Side-chain swaps in a minibinder against an archaeal Sm protein

The target is an Sm domain-containing protein from Archaea. Its binding site combines an exposed strand edge, a largely hydrophobic patch around a helix, and nearby loops.

Target sequence: MKNRPSKIKDPERNPLKTLQRAINNKILVRLKDGHEYTGRLIETDAYMNLVLTEAEELDKQGDPVARFGEVFIRGNNILYIKPDLTALGKGEY

Starting minibinder, 63 residues: QKRKKFKYYFVYYYEVNGMTLYLIILYFEDGSTVKYAIGPNPTKEELKEVIEEIIELEEEEEQ

The predicted pose of the binder on its target:
Amino acid sequence: MKNRPSKIKDPERNPLKTLQRAINNKILVRLKDGHEYTGRLIETDAYMNLVLTEAEELDKQGDPVARFGEVFIRGNNILYIKPDLTALGKGEY
Amino acid sequence: QKRKKFKYYFVYYYEVNGMTLYLIILYFEDGSTVKYAIGPNPTKEELKEVIEEIIELEEEEEQ
């Protein structure tokens, strides 16, 4: 089965723009080795490197194994990012 | 309570600095969407795995 990714020019469908909009939000990052981090995104760059604060590392079962003040994650280790975990922390009217 | 049921997805890619980045947008029957940013240069197998995993995650998270 073949995926057919689309090339985009629209900034609103740009993954880097999506991450820029997630600055100060709580996000989830799944790494290629299966580990996960959650934390507040405070920086990202054009290589998809991330700096999270108030970060937790989760094991493969989803249990916390470590907490960090700040963590740097190299983009090349990332499998995927969920940039909208802030919906859980913001509350809605 | 309306149950969140997956409908379809779109995969968009973006080339920058010699890398290929992807954004996946999931669409659900209730009209909602969820976006996932994918790490650089995924293999075909990794992309397939991510898509299947995030669909399951989003359908289960509402329960």
């Amino acid at each position: 089965m073949k995926n057919r990714p689309s090339k985009i020019k629209d900034p609103e469908r740009n993954p880097l723009k999506t991450l820029q909009r997630a600055i100060n939000n709580k996000i989830l990052v799944r790494l290629k080795d299966g580990h996960e981090y959650t934390g507040r995104l405070i920086e990202t760059d054009a290589y998809m490197n991330l700096v999270l604060t108030e970060a937790e590392e989760l094991d493969k079962q989803g249990d916390p194994v470590a907490r960090f003040g700040e963590v740097f994650i190299r983009g090349n280790n990332i499998l995927y990012i969920k940039p909208d975990l802030t919906a859980l922390g913001k509350g809605e009217y | 309570q309306k149950r969140k049921k997956f409908k379809y997805y779109f995969v968009y890619y973006y080339e920058v600095n010699g890398m290929t980045l992807y954004l996946i947008i999931l669409y659900f029957e209730d009209g909602s969407t969820v976006k996932y940013a994918i790490g650089p240069n995924p293999t075909k197998e990794e992309l397939k795995e991510v898509i299947e995993e995030i669909i399951e995650l989003e359908e289960e998270e509402e329960q």

At the start, the binder's third strand pairs with the target's strand edge, with backbone hydrogen bonds from binder Ala37 to target Ile81 and from binder Gly39 to target Leu79. On one side, the binder's first two strands cover the region around target Pro15. On the other, its helix lies over target Leu79 and Tyr80.

All structures and outcomes here are computed rather than measured, with each effect reflecting how favorable a predicted interface looks. Each mutant is compared with the parent sequence, meaning the best design so far.

Tyr36Asn + Gly39Arg is predicted to bind far worse, and the parent sequence stays. In the parent, binder Tyr36 rests against target Tyr80 and Lys82, while Gly39 bonds to the backbone of target Leu79. The mutant cannot be placed reliably on the target. Asparagine offers less surface than an aromatic ring, and arginine may crowd the paired backbones, so either swap could be responsible.

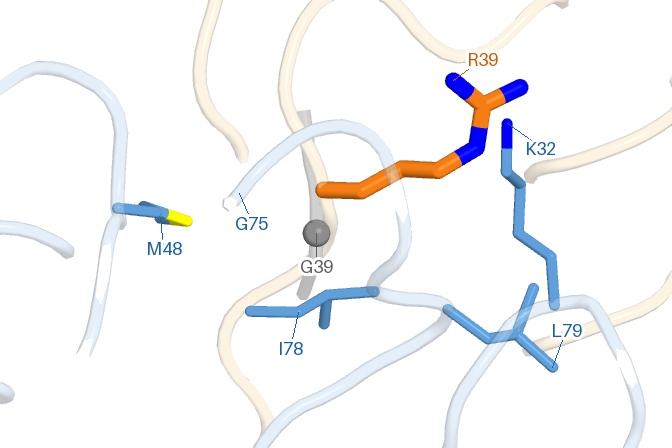
Gly39Arg near target Met48, Gly75 and Leu79, with the old side chain in gray, the new one in orange and target residues in blue. These views use one predicted model apiece and draw its polar contacts as dashes; the text follows the consensus of the predictions, so the two can differ.

With Tyr22Trp + Pro40Ser, predicted affinity falls, and both swaps are dropped. Binder Tyr22 only grazes target Pro15, whereas Pro40 sits in a loop against target Met48 and Gly75. The mutant's binding position is uncertain. Losing proline's rigid, nonpolar ring may loosen the loop, though the bulky tryptophan could also contribute.

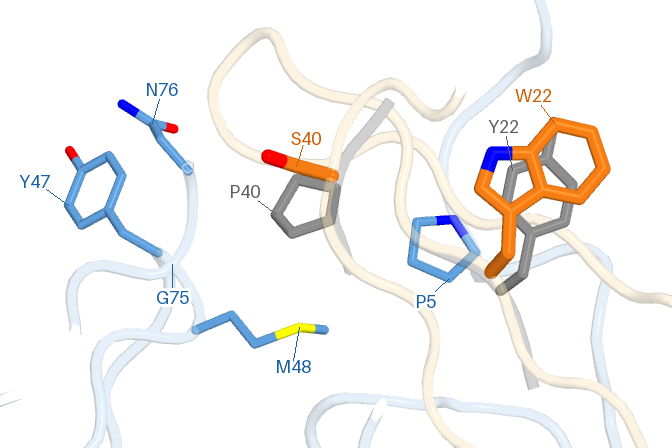
Pro40Ser and Tyr22Trp, shown with target Pro5, Met48 and Gly75.

Ile51His leaves predicted binding about the same and is not kept. Neither side chain at this binder helix position makes lasting contact with the target. Nearby, binder Glu49 reaches target Leu79 while binder Ile54 leaves target Tyr80, changes that may offset each other.

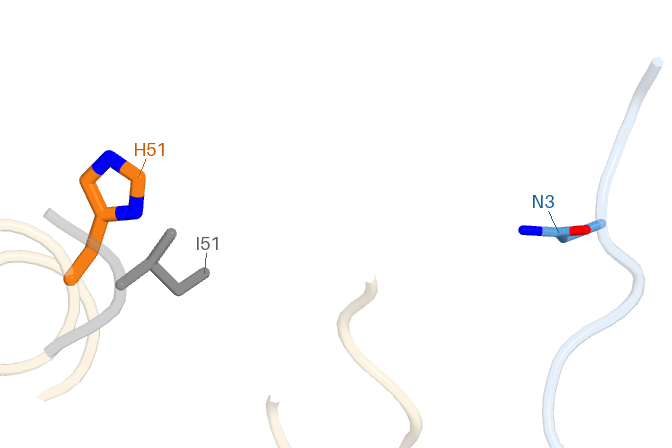
Ile51His, shown with target Asn3.

Leu57Ile is expected to bind much like the parent sequence, which is retained. Both isomers just brush target Tyr80 from the binder's helix, so the chemistry of this marginal contact hardly changes.

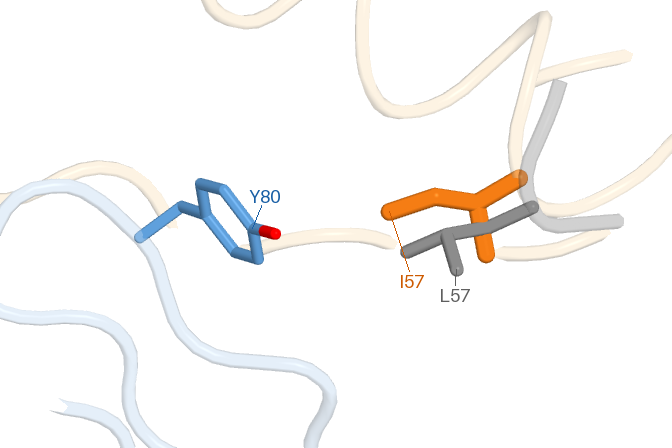
Leu57Ile, shown with target Tyr80.

Tyr14Gln + Ile38Val is predicted to bind better and becomes the parent sequence. On the binder's first strand, Tyr14 hydrogen-bonds to target Asn14 and touches Pro15. Glutamine keeps the Pro15 contact but bonds instead to the backbone of target Leu16, which binder Val16 now also meets. Binder position 38 stays at the fringe of target Met48, Leu79 and Tyr80. The contacts suggest that a slim, flexible amide suits the start of the target helix, but the swaps are not tested separately.

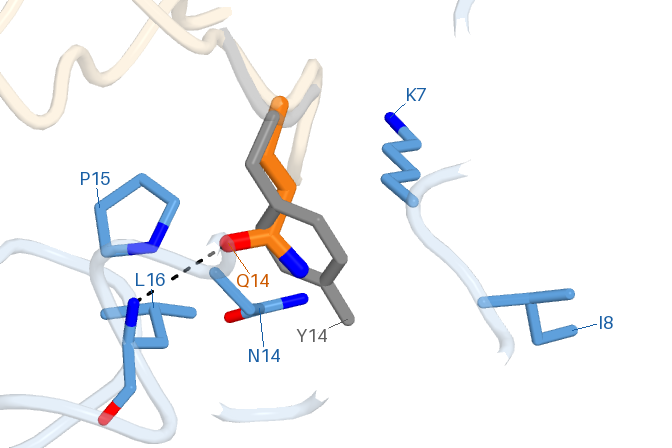
Tyr14Gln, shown with target Asn14, Pro15 and Leu16.

Tyr36Trp makes predicted binding weaker and is discarded. The binder's tyrosine lies against target Tyr80 and Lys82, and with tryptophan no dependable arrangement of the complex emerges. Being aromatic is apparently not enough. Together with the earlier asparagine mutant, this suggests a preference for tyrosine's size and shape.

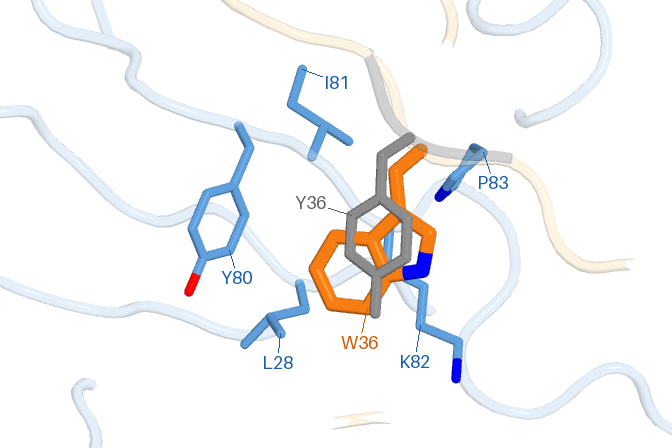
Tyr36Trp, shown with target Tyr80, Ile81 and Lys82.

With Leu21Ile + Lys35Glu, the modelled interface deteriorates, so the parent sequence stands. On the binder's second strand, Ile21 touches target Pro15, Leu16 and Met48 just as leucine does. On the third, Lys35 gives up a salt bridge with target Glu12, and the glutamate hydrogen-bonds to target Thr18 instead. Added contacts with target Arg13 and Asn14 do not compensate. Reversing a charge near an acidic residue is a plausible cause, as is a poorer fit of the beta-branched isoleucine.

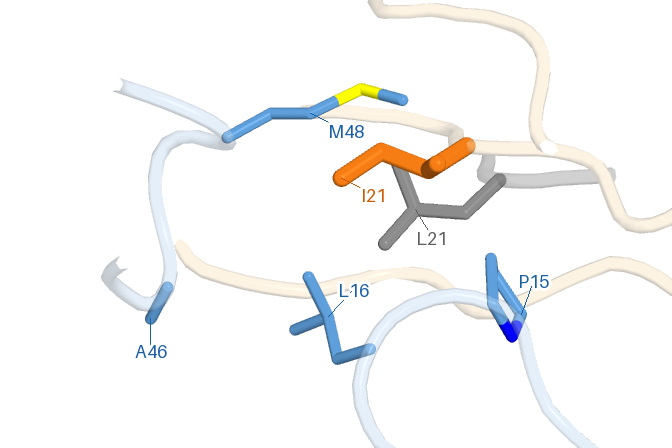
Leu21Ile, shown with target Pro15, Leu16 and Met48.

Thr33Val + Ala37Ile raises predicted affinity, and both swaps are carried forward. Binder position 33 has no consistent target contact in either form. Binder Ala37 touches target Leu19, while isoleucine also reaches Thr18 and Pro83 and preserves the backbone bond to Ile81. Filling this largely nonpolar space is the likelier explanation, although Val33 might help by favoring the strand. Elsewhere, binder Gln14 and Asn17 gain hydrogen bonds to target Asn14 and the Ala46 backbone, respectively. Gln14 no longer packs against target Leu16, and binder Lys35 loses its salt bridge, which therefore seems dispensable.

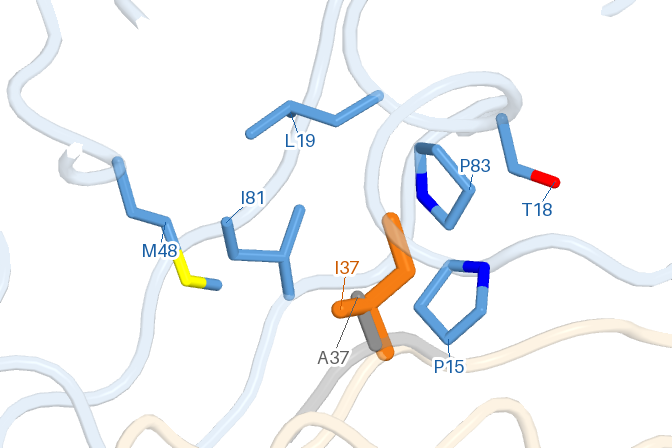
Ala37Ile, shown with target Thr18, Leu19, Ile81 and Pro83.

The Phe10Lys mutant is expected to be a stronger binder and takes over as the parent sequence. Phe10, on the binder's first strand, leans on target Arg4, whereas lysine finds no regular partner. Farther away, binder Pro40 gains contact with target Asn76. These contacts do not clearly explain the improvement.

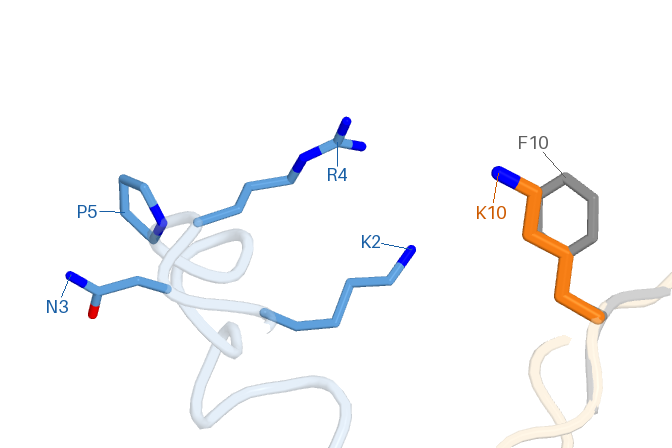
Phe10Lys, shown with target Asn3, Arg4 and Pro5.

For Tyr22Leu + Val50Trp, predicted affinity falls sharply, and neither swap is kept. Binder position 22 still only skims target Pro15. In the binder's helix, Trp50 retains valine's contacts with target Leu79 and Tyr80 and adds Arg30, but binder Glu53 loses both its hydrogen bond and its packing with Tyr80. The large ring may displace a useful neighbor, though a cost from Leu22 cannot be excluded.

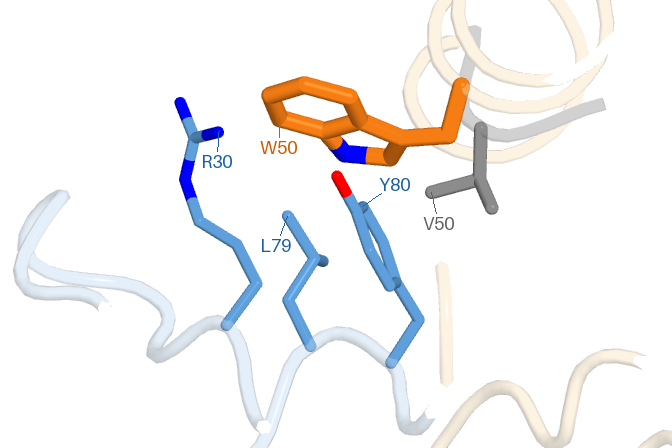
Val50Trp, shown with target Arg30, Leu79 and Tyr80.

Ile54Tyr is predicted to bind worse, leaving the parent sequence in place. Binder Ile54 sits against target Tyr80, while tyrosine makes only glancing contact with target Lys82. Binder Glu53 again loses its hold on Tyr80. This face of the binder's helix seems to have little room for large rings.

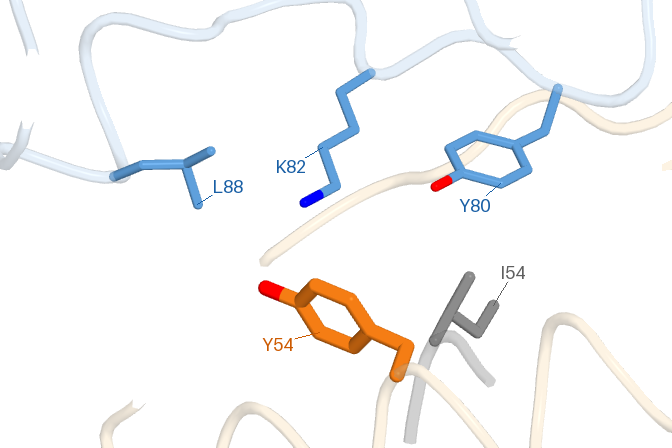
Ile54Tyr, shown with target Tyr80 and Lys82.

Asn17Met + Tyr22Val leaves the modelled interface about as good as before and is not adopted. In the binder's loop, methionine keeps asparagine's contact with target Tyr47 but loses the hydrogen bond to the Ala46 backbone. Binder Val22 remains peripheral, and Pro40 picks up target Met48. Nonpolar contact may make up for the missing bond.

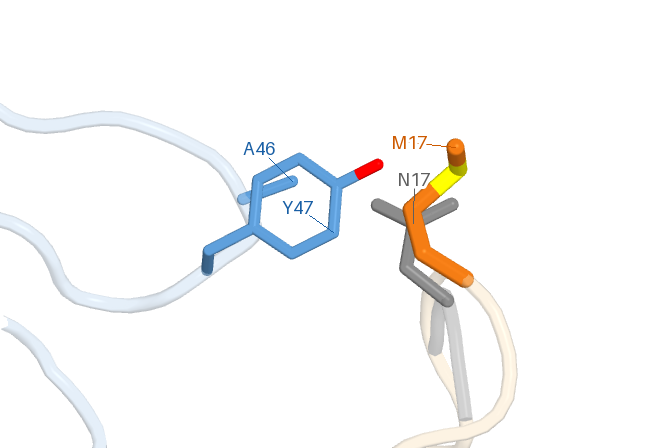
Asn17Met, shown with target Ala46 and Tyr47.

With Lys48Arg, predicted affinity holds steady, and the parent sequence is unchanged. The swap conserves positive charge at a binder helix position where neither residue consistently meets the target.

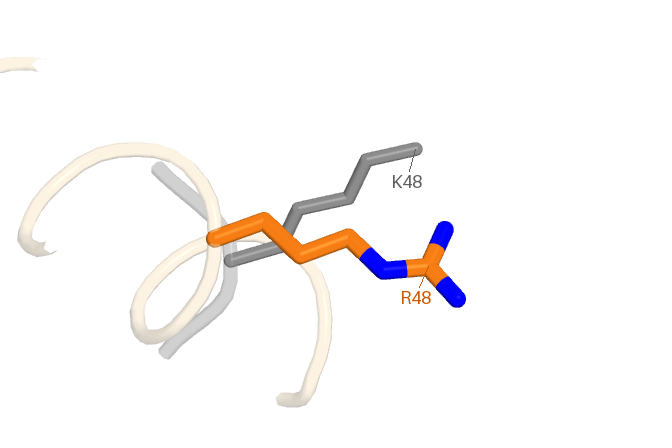
Lys48Arg, with no target residue close enough to be drawn.

Lys44Glu makes predicted binding stronger and enters the parent sequence. Neither residue has a persistent target contact, so contacts do not explain the result. Glutamate near the start of the binder's helix might stabilize it, or might improve long-range attraction to basic target residues.

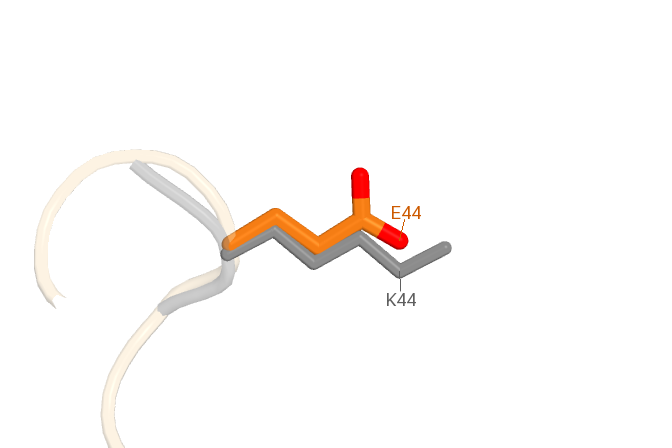
Lys44Glu, with no target residue close enough to be drawn.

Tyr13Glu has no appreciable effect on predicted binding and is left out. Binder Tyr13 lightly touches the target loop from Pro5 to Ile8. In the mutant, binder Glu13 and Val11 form backbone hydrogen bonds with target Ile8. Ordering a possibly flexible loop may cost about as much as these bonds provide.

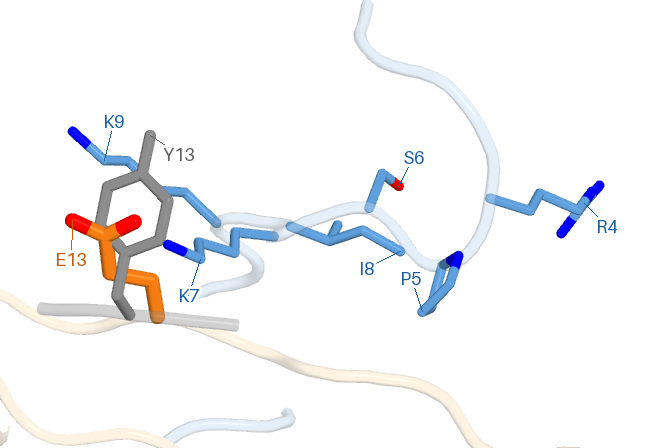
Tyr13Glu, shown with target Pro5, Ser6, Lys7 and Ile8.

Glu46Trp + Glu53His is expected to be a weaker binder and is set aside. In the binder's helix, Trp46 keeps glutamate's contact with target Leu79 and adds Lys32. His53 still touches and hydrogen-bonds to target Tyr80, but lacks glutamate's salt bridge to Arg30. That loss may outweigh relief from the like charge of nearby target Glu36, although the tryptophan could share the blame.

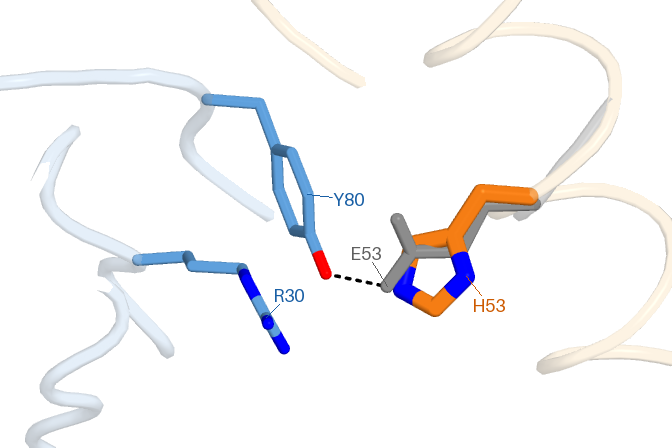
Glu53His, shown with target Arg30 and Tyr80.

The best design overall carries Phe10Lys + Tyr14Gln + Thr33Val + Ala37Ile + Ile38Val + Lys44Glu. It is predicted to bind far better than the starting design, and its interface is modelled with confidence.

Final sequence: QKRKKFKYYKVYYQEVNGMTLYLIILYFEDGSVVKYIVGPNPTEEELKEVIEEIIELEEEEEQ

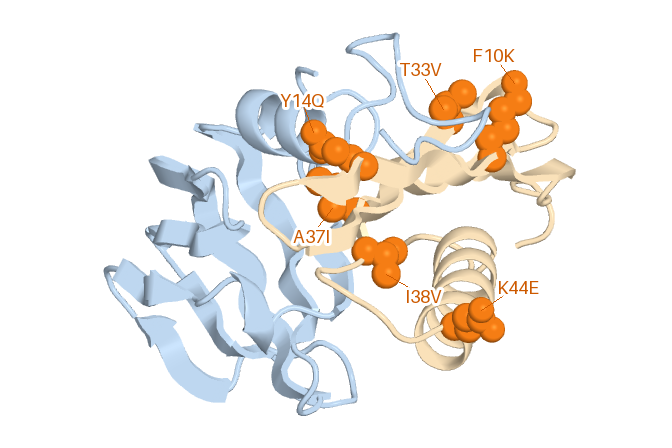
The whole final complex, with the target in pale blue, the binder in pale orange and side chains that differ from the start as orange spheres.

Against this target, the predictions favor a binder whose backbone pairs with target Leu79 and Ile81, using tyrosine at binder position 36, a hydrophobic side chain such as isoleucine at 37, and glycine and proline at 39 and 40. Around target Pro15 and Leu16, they favor nonpolar cover from binder Val16, Leu21 and Leu23, with Gln14 supplying a hydrogen bond. Over target Leu79 and Tyr80, they favor compact aliphatic residues at binder positions 50 and 54, with Glu53 and Glu58 pairing with target Arg30 and Lys82. Outside the direct contacts, binder Lys10 and Glu44 are preferred.

The clearest things to avoid in the binder are tryptophan at 36 and tyrosine at 54. Paired swaps also argue, less decisively, against asparagine at 36, replacing Gly39 or Pro40, a bulky ring at 50, an acid at 35, and removing the negative charge at 53.